Mutating a nanobody against a universal stress protein

The target was a universal stress protein from Actinomycetes, and the binder was a nanobody of 116 residues.

Target sequence: MAGKPQTVIAGIDGSEESGNALRWAAEYVQRVGGIVHAITVWSQPVQFGYRLPTPDAELETRARNSLETITEPVKAAYPDVDIRPRLVRGQIIDEFVGLTEQADLLVLGNKGHGAFTGMMVGSVALKLVHHAKCPVLVVR

Starting nanobody: QLQLVESGGGLVQAGGSMRLSCAASGTSSVRPTGWHRQAPGKQRELVAKINSGSTYYDDSVKGRFTISRDNTKNTVYLQMNSLKVEDTAVYYCAAIDLRSLPLDYWGQGTQVTVSS

Modelled complex:
Amino acid sequence: MAGKPQTVIAGIDGSEESGNALRWAAEYVQRVGGIVHAITVWSQPVQFGYRLPTPDAELETRARNSLETITEPVKAAYPDVDIRPRLVRGQIIDEFVGLTEQADLLVLGNKGHGAFTGMMVGSVALKLVHHAKCPVLVVR
Amino acid sequence: QLQLVESGGGLVQAGGSMRLSCAASGTSSVRPTGWHRQAPGKQRELVAKINSGSTYYDDSVKGRFTISRDNTKNTVYLQMNSLKVEDTAVYYCAAIDLRSLPLDYWGQGTQVTVSS
Repeated sequence: MAGKPQTVIAGIDGSEESGNALRWAAEYVQRVGGIVHAITVWSQPVQFGYRLPTPDAELETRARNSLETITEPVKAAYPDVDIRPRLVRGQIIDEFVGLTEQADLLVLGNKGHGAFTGMMVGSVALKLVHHAKCPVLVVR
Repeated sequence: QLQLVESGGGLVQAGGSMRLSCAASGTSSVRPTGWHRQAPGKQRELVAKINSGSTYYDDSVKGRFTISRDNTKNTVYLQMNSLKVEDTAVYYCAAIDLRSLPLDYWGQGTQVTVSS
């Protein structure tokens, strides 16, 4: 790890907290060298036994717009850092676990959507802390 | 550089079976993860994906196709049963390599043609 460029994943869900995670990752890579992959995972929402009628193309467009809204200001603020936004279709935990097999660090926001119980770590972040294949940093 | 080599395509009668293989070479840390297909005049679509924790199948192939992985050979397989004419497409193997450029790797594709 010391002396080599870092492959860092920042998980992006459109929240301000995920933007904070991306900024942290950019500052880190600026110091140590490497690449930041700003990754949003999207899928058809399937909850409580029914499906929403939103077309896949619309869901993908919403995810892309959300990812760009978070990443563009950070790319502008850290122009010398290689920040690569990316959309991935799939189940959020499974996709990130698979990607962490190739990463040196996964950086996540403390709270994303659904932090209504006062928990310090959202449910996605908690699951990834338990299952990721690389160190996980939760940025508050 | 990662290279993906697909094999196993060809002509098959409707109701038949076929197995596609995709082997990765060039680096041992990156594995093929899935299959996409592109029918004439249509966009490329995800068919099946295999991750460390789960498998995913498009609804149109669920129950008929099975994705599997042999980590010792760095190879992903797609077993296709009960093939239909609408399964006719070029099938592409895919992988992601976060440590190199380009990030997305595709094979050259293998044609699967299902005749009635």

The site spanned a target helix, including Asp94 through Gln102, and the neighboring strands and loops. The helix offered acidic side chains and Leu99, while the strands contributed Ile9, His37 and a basic patch of Arg84, Arg86 and Arg89. Residues are numbered sequentially along each chain, not by an antibody scheme. All structures and binding outcomes here were computed predictions, and none was measured in the laboratory.

Round 1 applied the mutation D104L to the starting nanobody. Its predicted association with the target was strongly disfavored. Binder Asp104, in the CDR3 loop, had formed a salt bridge with target Arg86. Leucine has no charge to offer an arginine, which probably explains why the variant could not be placed reliably on the target.

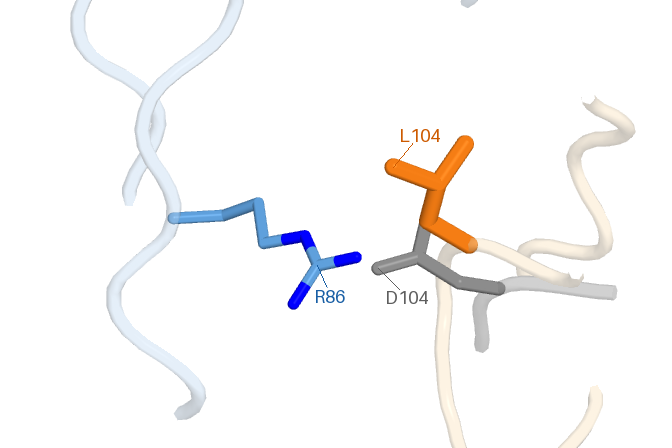
D104L beside target Arg86, with the old side chain in gray, the new one in orange and target residues in blue. Dashes in these pictures mark polar contacts in a single prediction; the text follows the consensus of the predictions, so the two can differ.

Round 2 tried I96F in CDR3, and binding was expected to fall. Binder Ile96 had rested against target Arg86 and hydrogen bonded through its backbone to target Gln102. With phenylalanine, no dependable complex emerged. The larger ring may have been hard to accommodate in this particular design.

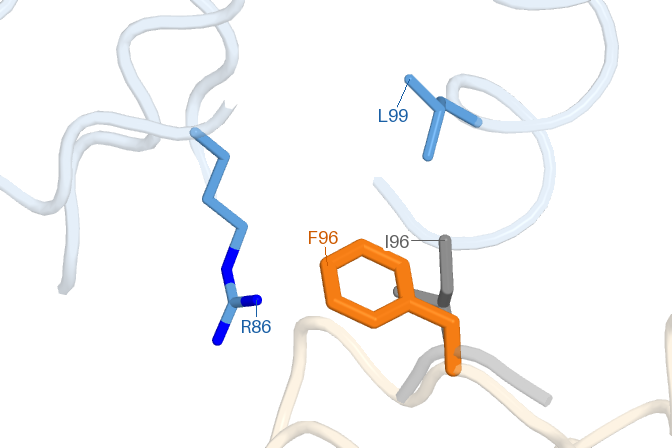
I96F with target Arg86 and Leu99.

Round 3 combined S54Y/D97T/R99G, which was predicted to make the nanobody a weaker binder and left its placement uncertain. In CDR2, Ser54 had hydrogen bonded to target Asp94. In CDR3, Asp97 had only grazed target Gln102, whereas Arg99 had bonded to that residue's backbone and paired with target Asp104. Losing these polar contacts was a plausible cost, though the mutations were not separated. The starting design was kept.

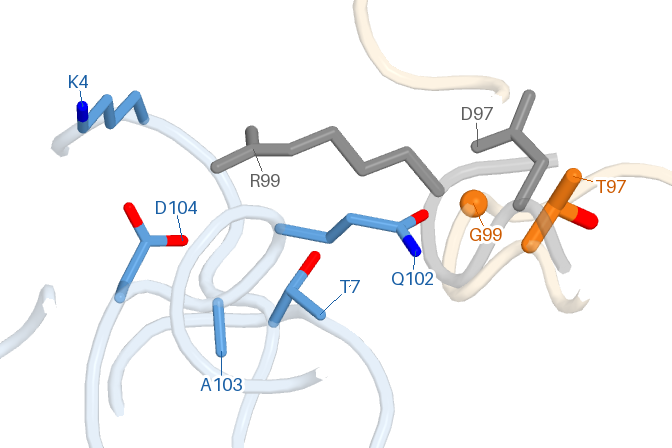
R99G and D97T near target Lys4, Thr7, Gln102, Ala103 and Asp104.

Round 4 introduced R31H/S52G/L103G, one mutation in each CDR, and the computed change in binding was an increase. Binder Arg31 had formed a salt bridge with target Glu101, which histidine scarcely reached. Position 52 stayed at the margin of the interface. Binder Leu103 had packed against target His37 and Arg84, while glycine merely brushed Arg86. Elsewhere, binder Arg99 gained a hydrogen bond to target Thr7. These changes, mostly losses, did not readily explain the improvement. All three mutations were carried forward.

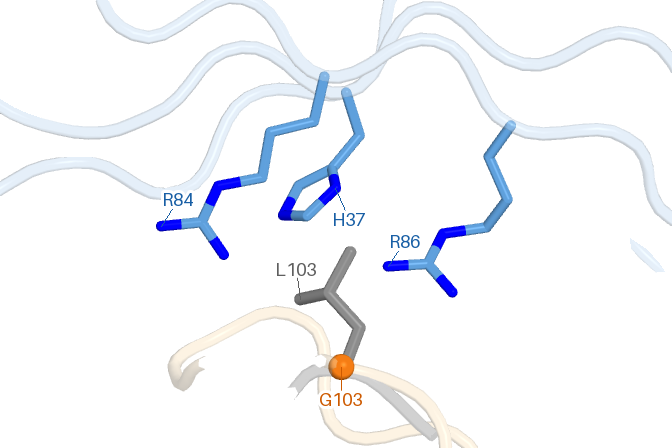
L103G with target His37, Arg84 and Arg86.

Round 5 placed S28F/I96F/D97L in the best design so far, and the combination appeared favorable to modelled binding. Position 28, in CDR1, had no lasting target contact before or after, and Leu97 touched target Gln102 as lightly as aspartate had. Binder Ile96 had by now settled against target Leu99, and Phe96 reached both Leu99 and Arg86 while keeping the backbone bond to Gln102. Binder Pro102 replaced Leu101 against target Arg84, and the hydrogen bonds to target Asp94 and Thr7 were lost. Phenylalanine had fared poorly in round 2, so its value may have depended on its neighbors. This variant became the best design so far.

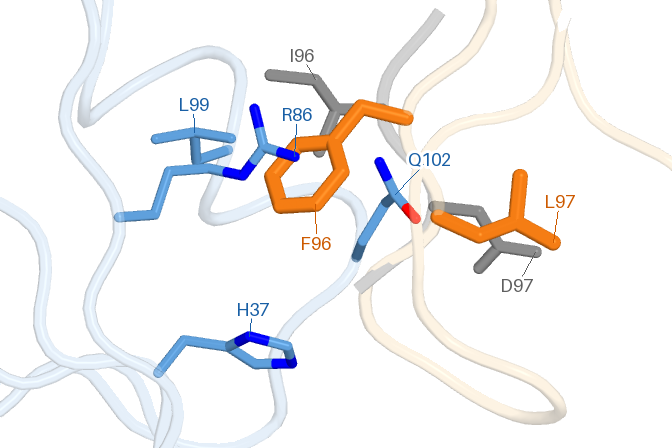
I96F and D97L with target His37, Arg86, Leu99 and Gln102.

Round 6 evaluated S54R in CDR2, and the prediction was favorable. Serine had simply lain against target Asp94, whereas arginine kept that packing and added a salt bridge. A long, positive side chain seemed well suited to this acidic end of the helix. New packing also appeared between binder Leu46, Tyr56 and Leu98 and target Arg89, Gly90 and Thr7, respectively. The mutation was retained.

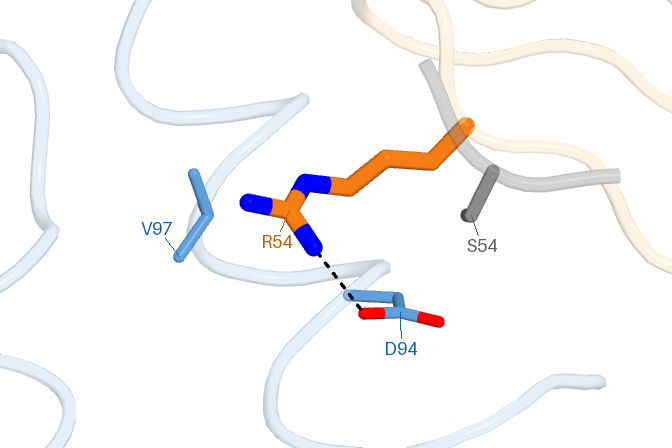
S54R with target Asp94 and Val97.

Round 7 made K49E/N51Y/L98S. Predicted association was strongly disfavored relative to the best design so far, with no trustworthy binding arrangement. In CDR2, Lys49 had paired with target Glu95 and bonded to the backbone of Arg89, while Asn51 had hydrogen bonded to Glu95 and lain against target Gly98. In CDR3, Leu98 had nestled among target Thr7, Ile9, His37, Leu99 and Gln102. Charge repulsion, crowding at the helix and lost hydrophobic packing could each have contributed.

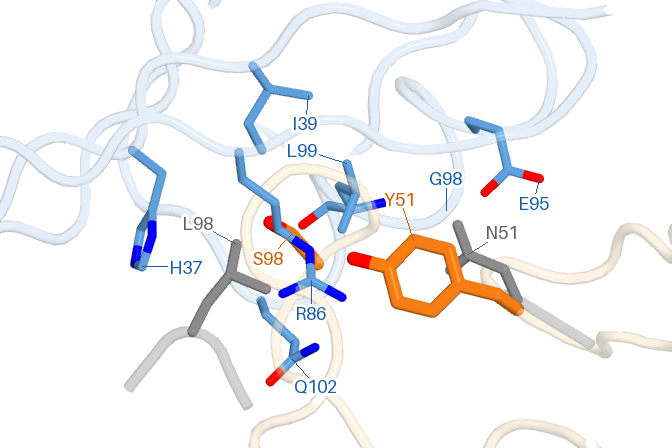
L98S and N51Y laid onto the earlier design's pose, near target His37, Glu95, Gly98, Leu99 and Gln102.

Round 8 tested L98K alone, and binding was expected to fall sharply. Leucine had occupied the partly nonpolar patch around target Ile9, His37 and Leu99, but the lysine variant found no convincing position. Burying a charged amino group without a partner is costly, and that was the likely difficulty here.

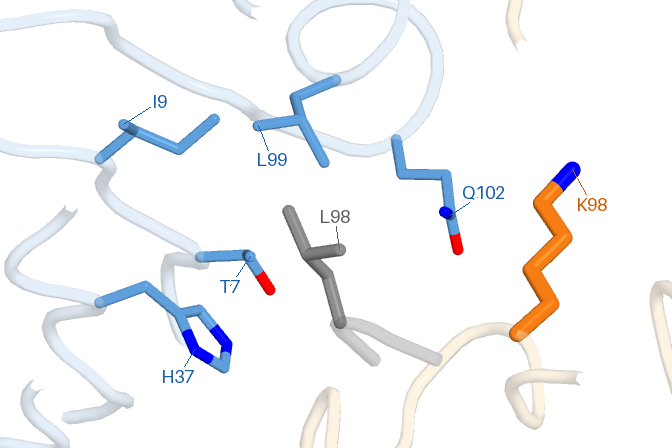
L98K laid onto the earlier design's pose, among target Thr7, Ile9, His37, Leu99 and Gln102.

Round 9 made the CDR1 reversion H31R, which was predicted to yield a much weaker binder. In the best design so far, His31 had come to pack against target Gln102 and hydrogen bond to it. Arginine only skimmed target Glu101, and the nanobody shifted. Binder Phe96 regained a backbone bond to Gln102, but binder Val30 and Leu46 lost their packing, and Asn51 lost its bond to the backbone of target Glu95. The more compact histidine apparently fitted this arrangement better, and it stayed.

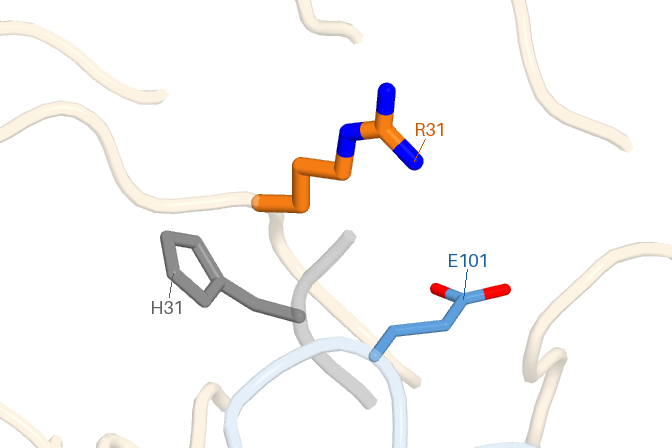
H31R near target Glu101, with the old binder laid onto the new pose.

Round 10 tried another reversion, F96I, and the computed change in binding was a large decrease. Isoleucine still touched target Arg86 and Leu99 and added a backbone bond to Gln102, so the local contacts did not explain the result. Farther away, binder His31 lost its hold on target Gln102, and Asn51 lost its bond to the backbone of target Glu95. The aromatic ring may have helped seat the other loops, and it was kept.

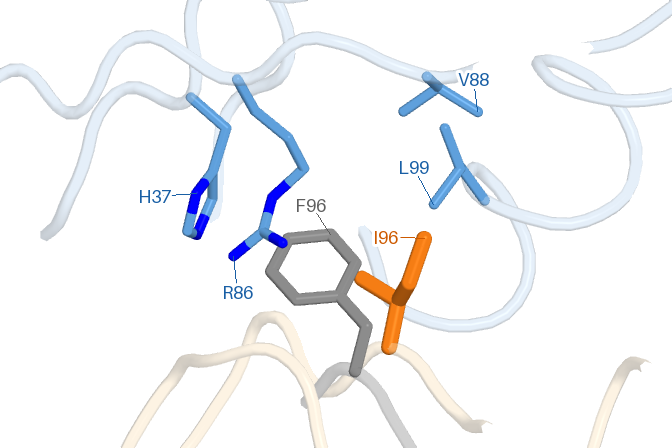
F96I with target His37, Arg86, Val88 and Leu99.

Round 11 introduced F96G, which appeared highly unfavorable to modelled binding. Glycine removed the side chain that had spanned target Arg86 and Leu99, and the complex was no longer well defined. An unfilled space and a more flexible CDR3 were both reasonable explanations.

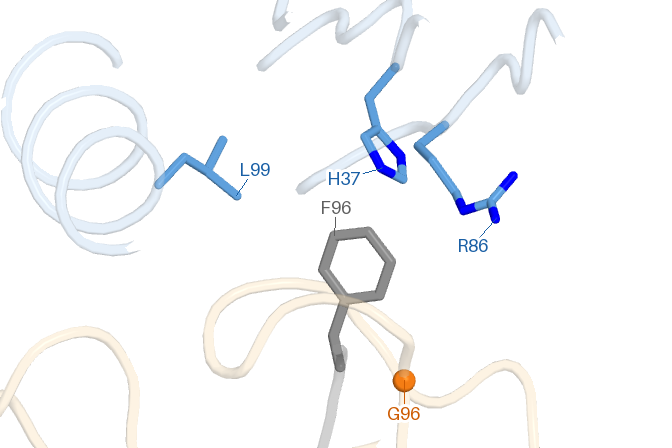
F96G with target His37, Arg86 and Leu99.

Round 12 assessed R54I, and the prediction was strongly unfavorable. Isoleucine preserved the packing against target Asp94 but could not form the salt bridge. Binder Val30 and His31 also lost contact with target Gln102, although CDR3 gained contacts with target Gln102 and Ala103. Together with round 6, this suggested that position 54 benefited from positive charge beyond packing alone.

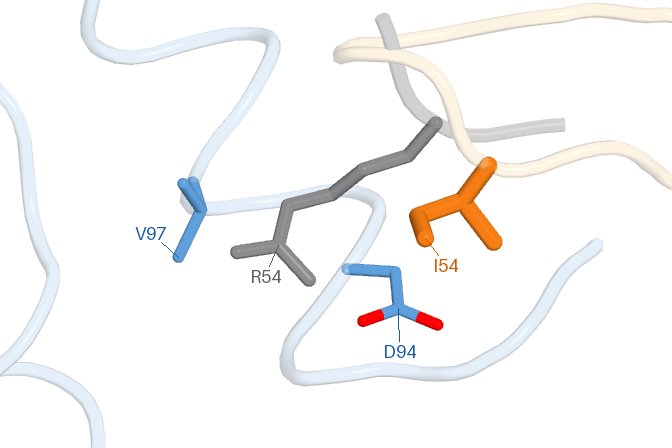
R54I with target Asp94 and Val97.

Round 13 combined V30L/N51Y/L98F. Predicted association was heavily disfavored, and the nanobody could not be positioned with confidence. Val30, in CDR1, had leaned on target Gln102, Asn51 had met target Glu95 and Gly98, and Leu98 had filled the patch beside target Ile9. Every replacement was larger, so crowding was plausible, but no single mutation could be blamed.

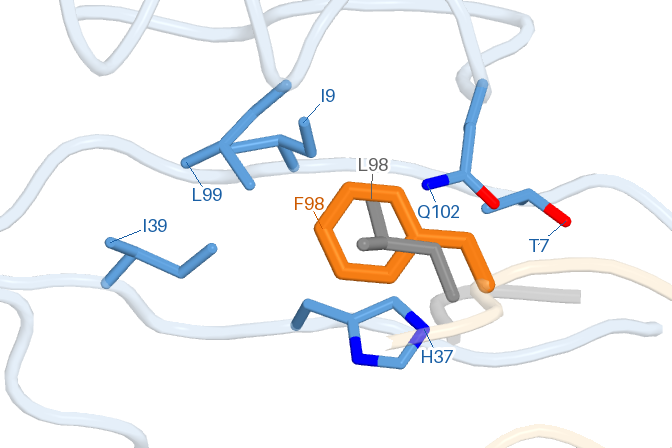
L98F among target Thr7, Ile9, His37, Ile39, Leu99 and Gln102.

Round 14 made N51H/G52R/D104Q, and binding was expected to drop steeply. No reliable complex was obtained. Histidine may not have reproduced the hydrogen bonds from binder Asn51 to target Glu95. Arginine added bulk where binder Gly52 had just reached target Gly98 and Glu101, and glutamine removed the charge that had paired with target Arg86. That last loss echoed round 1, although it was not isolated here.

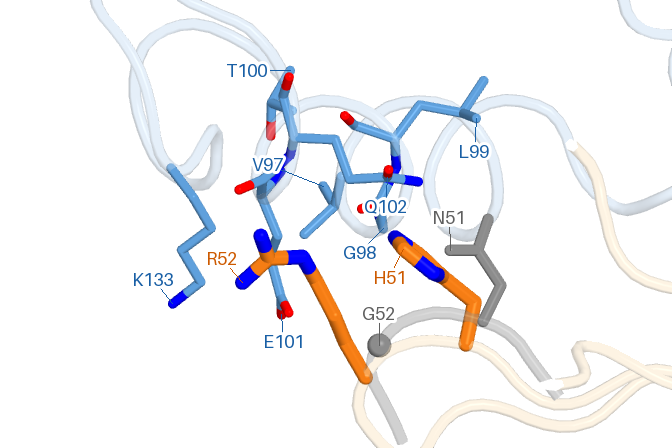
N51H and G52R laid onto the earlier design's pose, near target Val97 through Gln102 and Lys133.

Round 15 changed CDR2 with N51G/G52A/R54Q, which was predicted to make the nanobody a far weaker binder with no settled orientation. The mutations removed the side chain that had bonded to target Glu95, added a methyl group close to the helix and neutralized the partner of target Asp94. The loop probably lost much of its grip on these acidic residues.

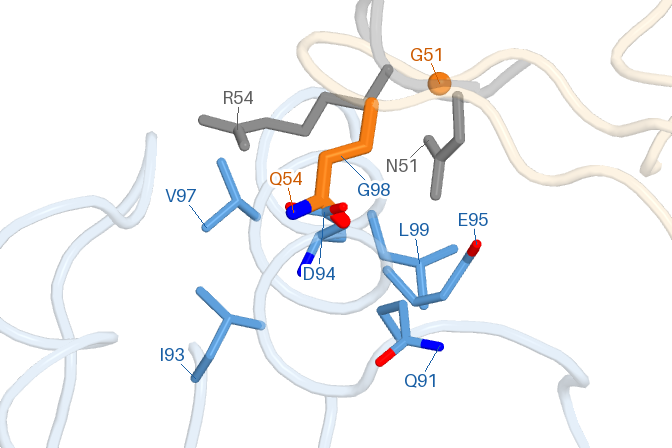
R54Q and N51G laid onto the earlier design's pose, near target Asp94, Glu95, Val97 and Gly98.

Round 16 tried G52S/R54S/P102G, and computed binding showed a large decrease. Binder Ser52 gained a hydrogen bond to the backbone of target Gly98, and Ser54 made one to target Asp94 in place of the salt bridge. In CDR3, Pro102 had packed against target Ile35 and Arg84 and bonded to Arg84 through its backbone, whereas glycine hardly met Arg84. The nanobody shifted, and its His31 and Leu46 lost their contacts. The new hydrogen bonds apparently did not make up for the lost charge pairing and packing.

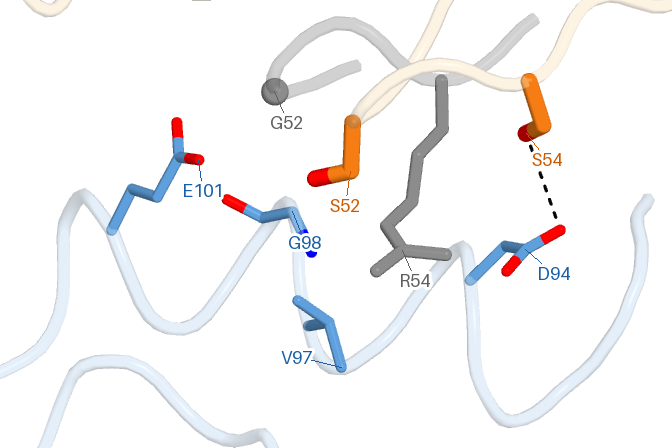
R54S and G52S with target Asp94, Val97, Gly98 and Glu101.

Round 17 placed K49Y/R99L/P102D in the best design so far, and the set appeared very unfavorable to modelled binding. The variant had no credible bound position. It lacked the positive charges with which binder Lys49 and Arg99 had engaged target Glu95 and Asp104, as well as the proline ring that had lain against target Ile35 and Arg84. Any of these losses could have mattered, and the mutations were discarded.

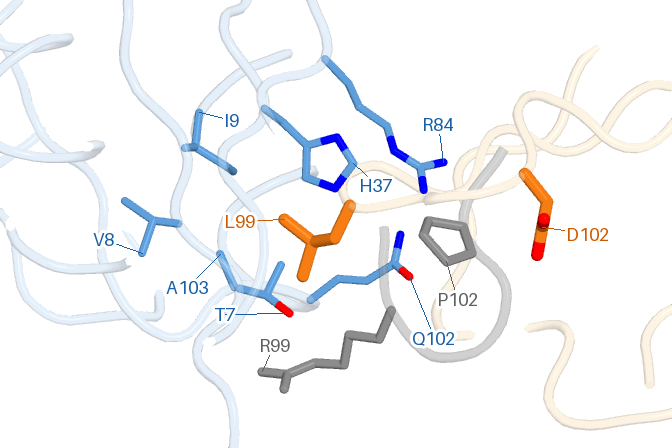
R99L and P102D laid onto the earlier design's pose, near target Thr7, His37, Arg84, Gln102 and Ala103.

The best design overall came from round 6 and carried S28F/R31H/S52G/S54R/I96F/D97L/L103G. It was predicted to bind far better than the starting nanobody, and its interface was modelled with confidence.

Final nanobody: QLQLVESGGGLVQAGGSMRLSCAASGTFSVHPTGWHRQAPGKQRELVAKINGGRTYYDDSVKGRFTISRDNTKNTVYLQMNSLKVEDTAVYYCAAFLLRSLPGDYWGQGTQVTVSS

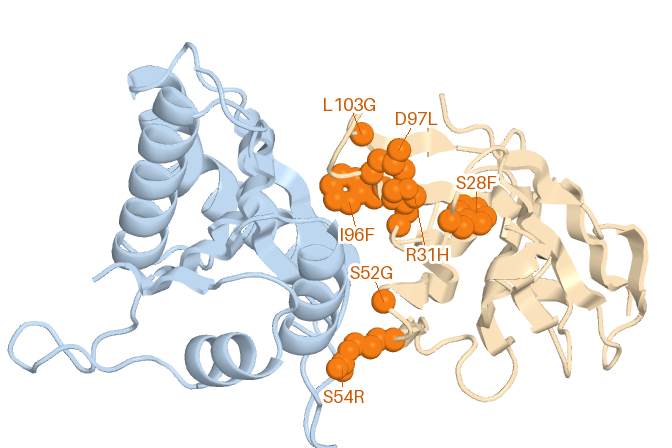
The whole final complex, with the target in pale blue, the binder in pale orange and side chains that differ from the start as orange spheres.

Against this target, the predictions favored a hydrophobic CDR3 center surrounded by complementary charges. Binder Leu98 occupied the patch around target Ile9, His37 and Leu99, while Pro102 lay against target Ile35 and Arg84. Phenylalanine was preferred at position 96, against target Arg86 and Leu99, but only after other positions had changed. Around this center, binder Lys49, Arg54 and Arg99 paired with target Glu95, Asp94 and Asp104, and binder Asp58 and Asp104 paired with target Arg89 and Arg86. Compact polar side chains, His31 and Asn51, supplied hydrogen bonds to the target helix.

Single mutations gave the clearest support for histidine at binder position 31, arginine at 54, phenylalanine at 96, leucine at 98 and aspartate at 104. The other preferences rested on contacts or combined mutations. The predictions favored designs that avoided putting a charge at 98, shrinking 96 once the ring was accommodated, or breaking the salt bridges, and, less certainly, designs that kept bulky side chains away from 51 and 52.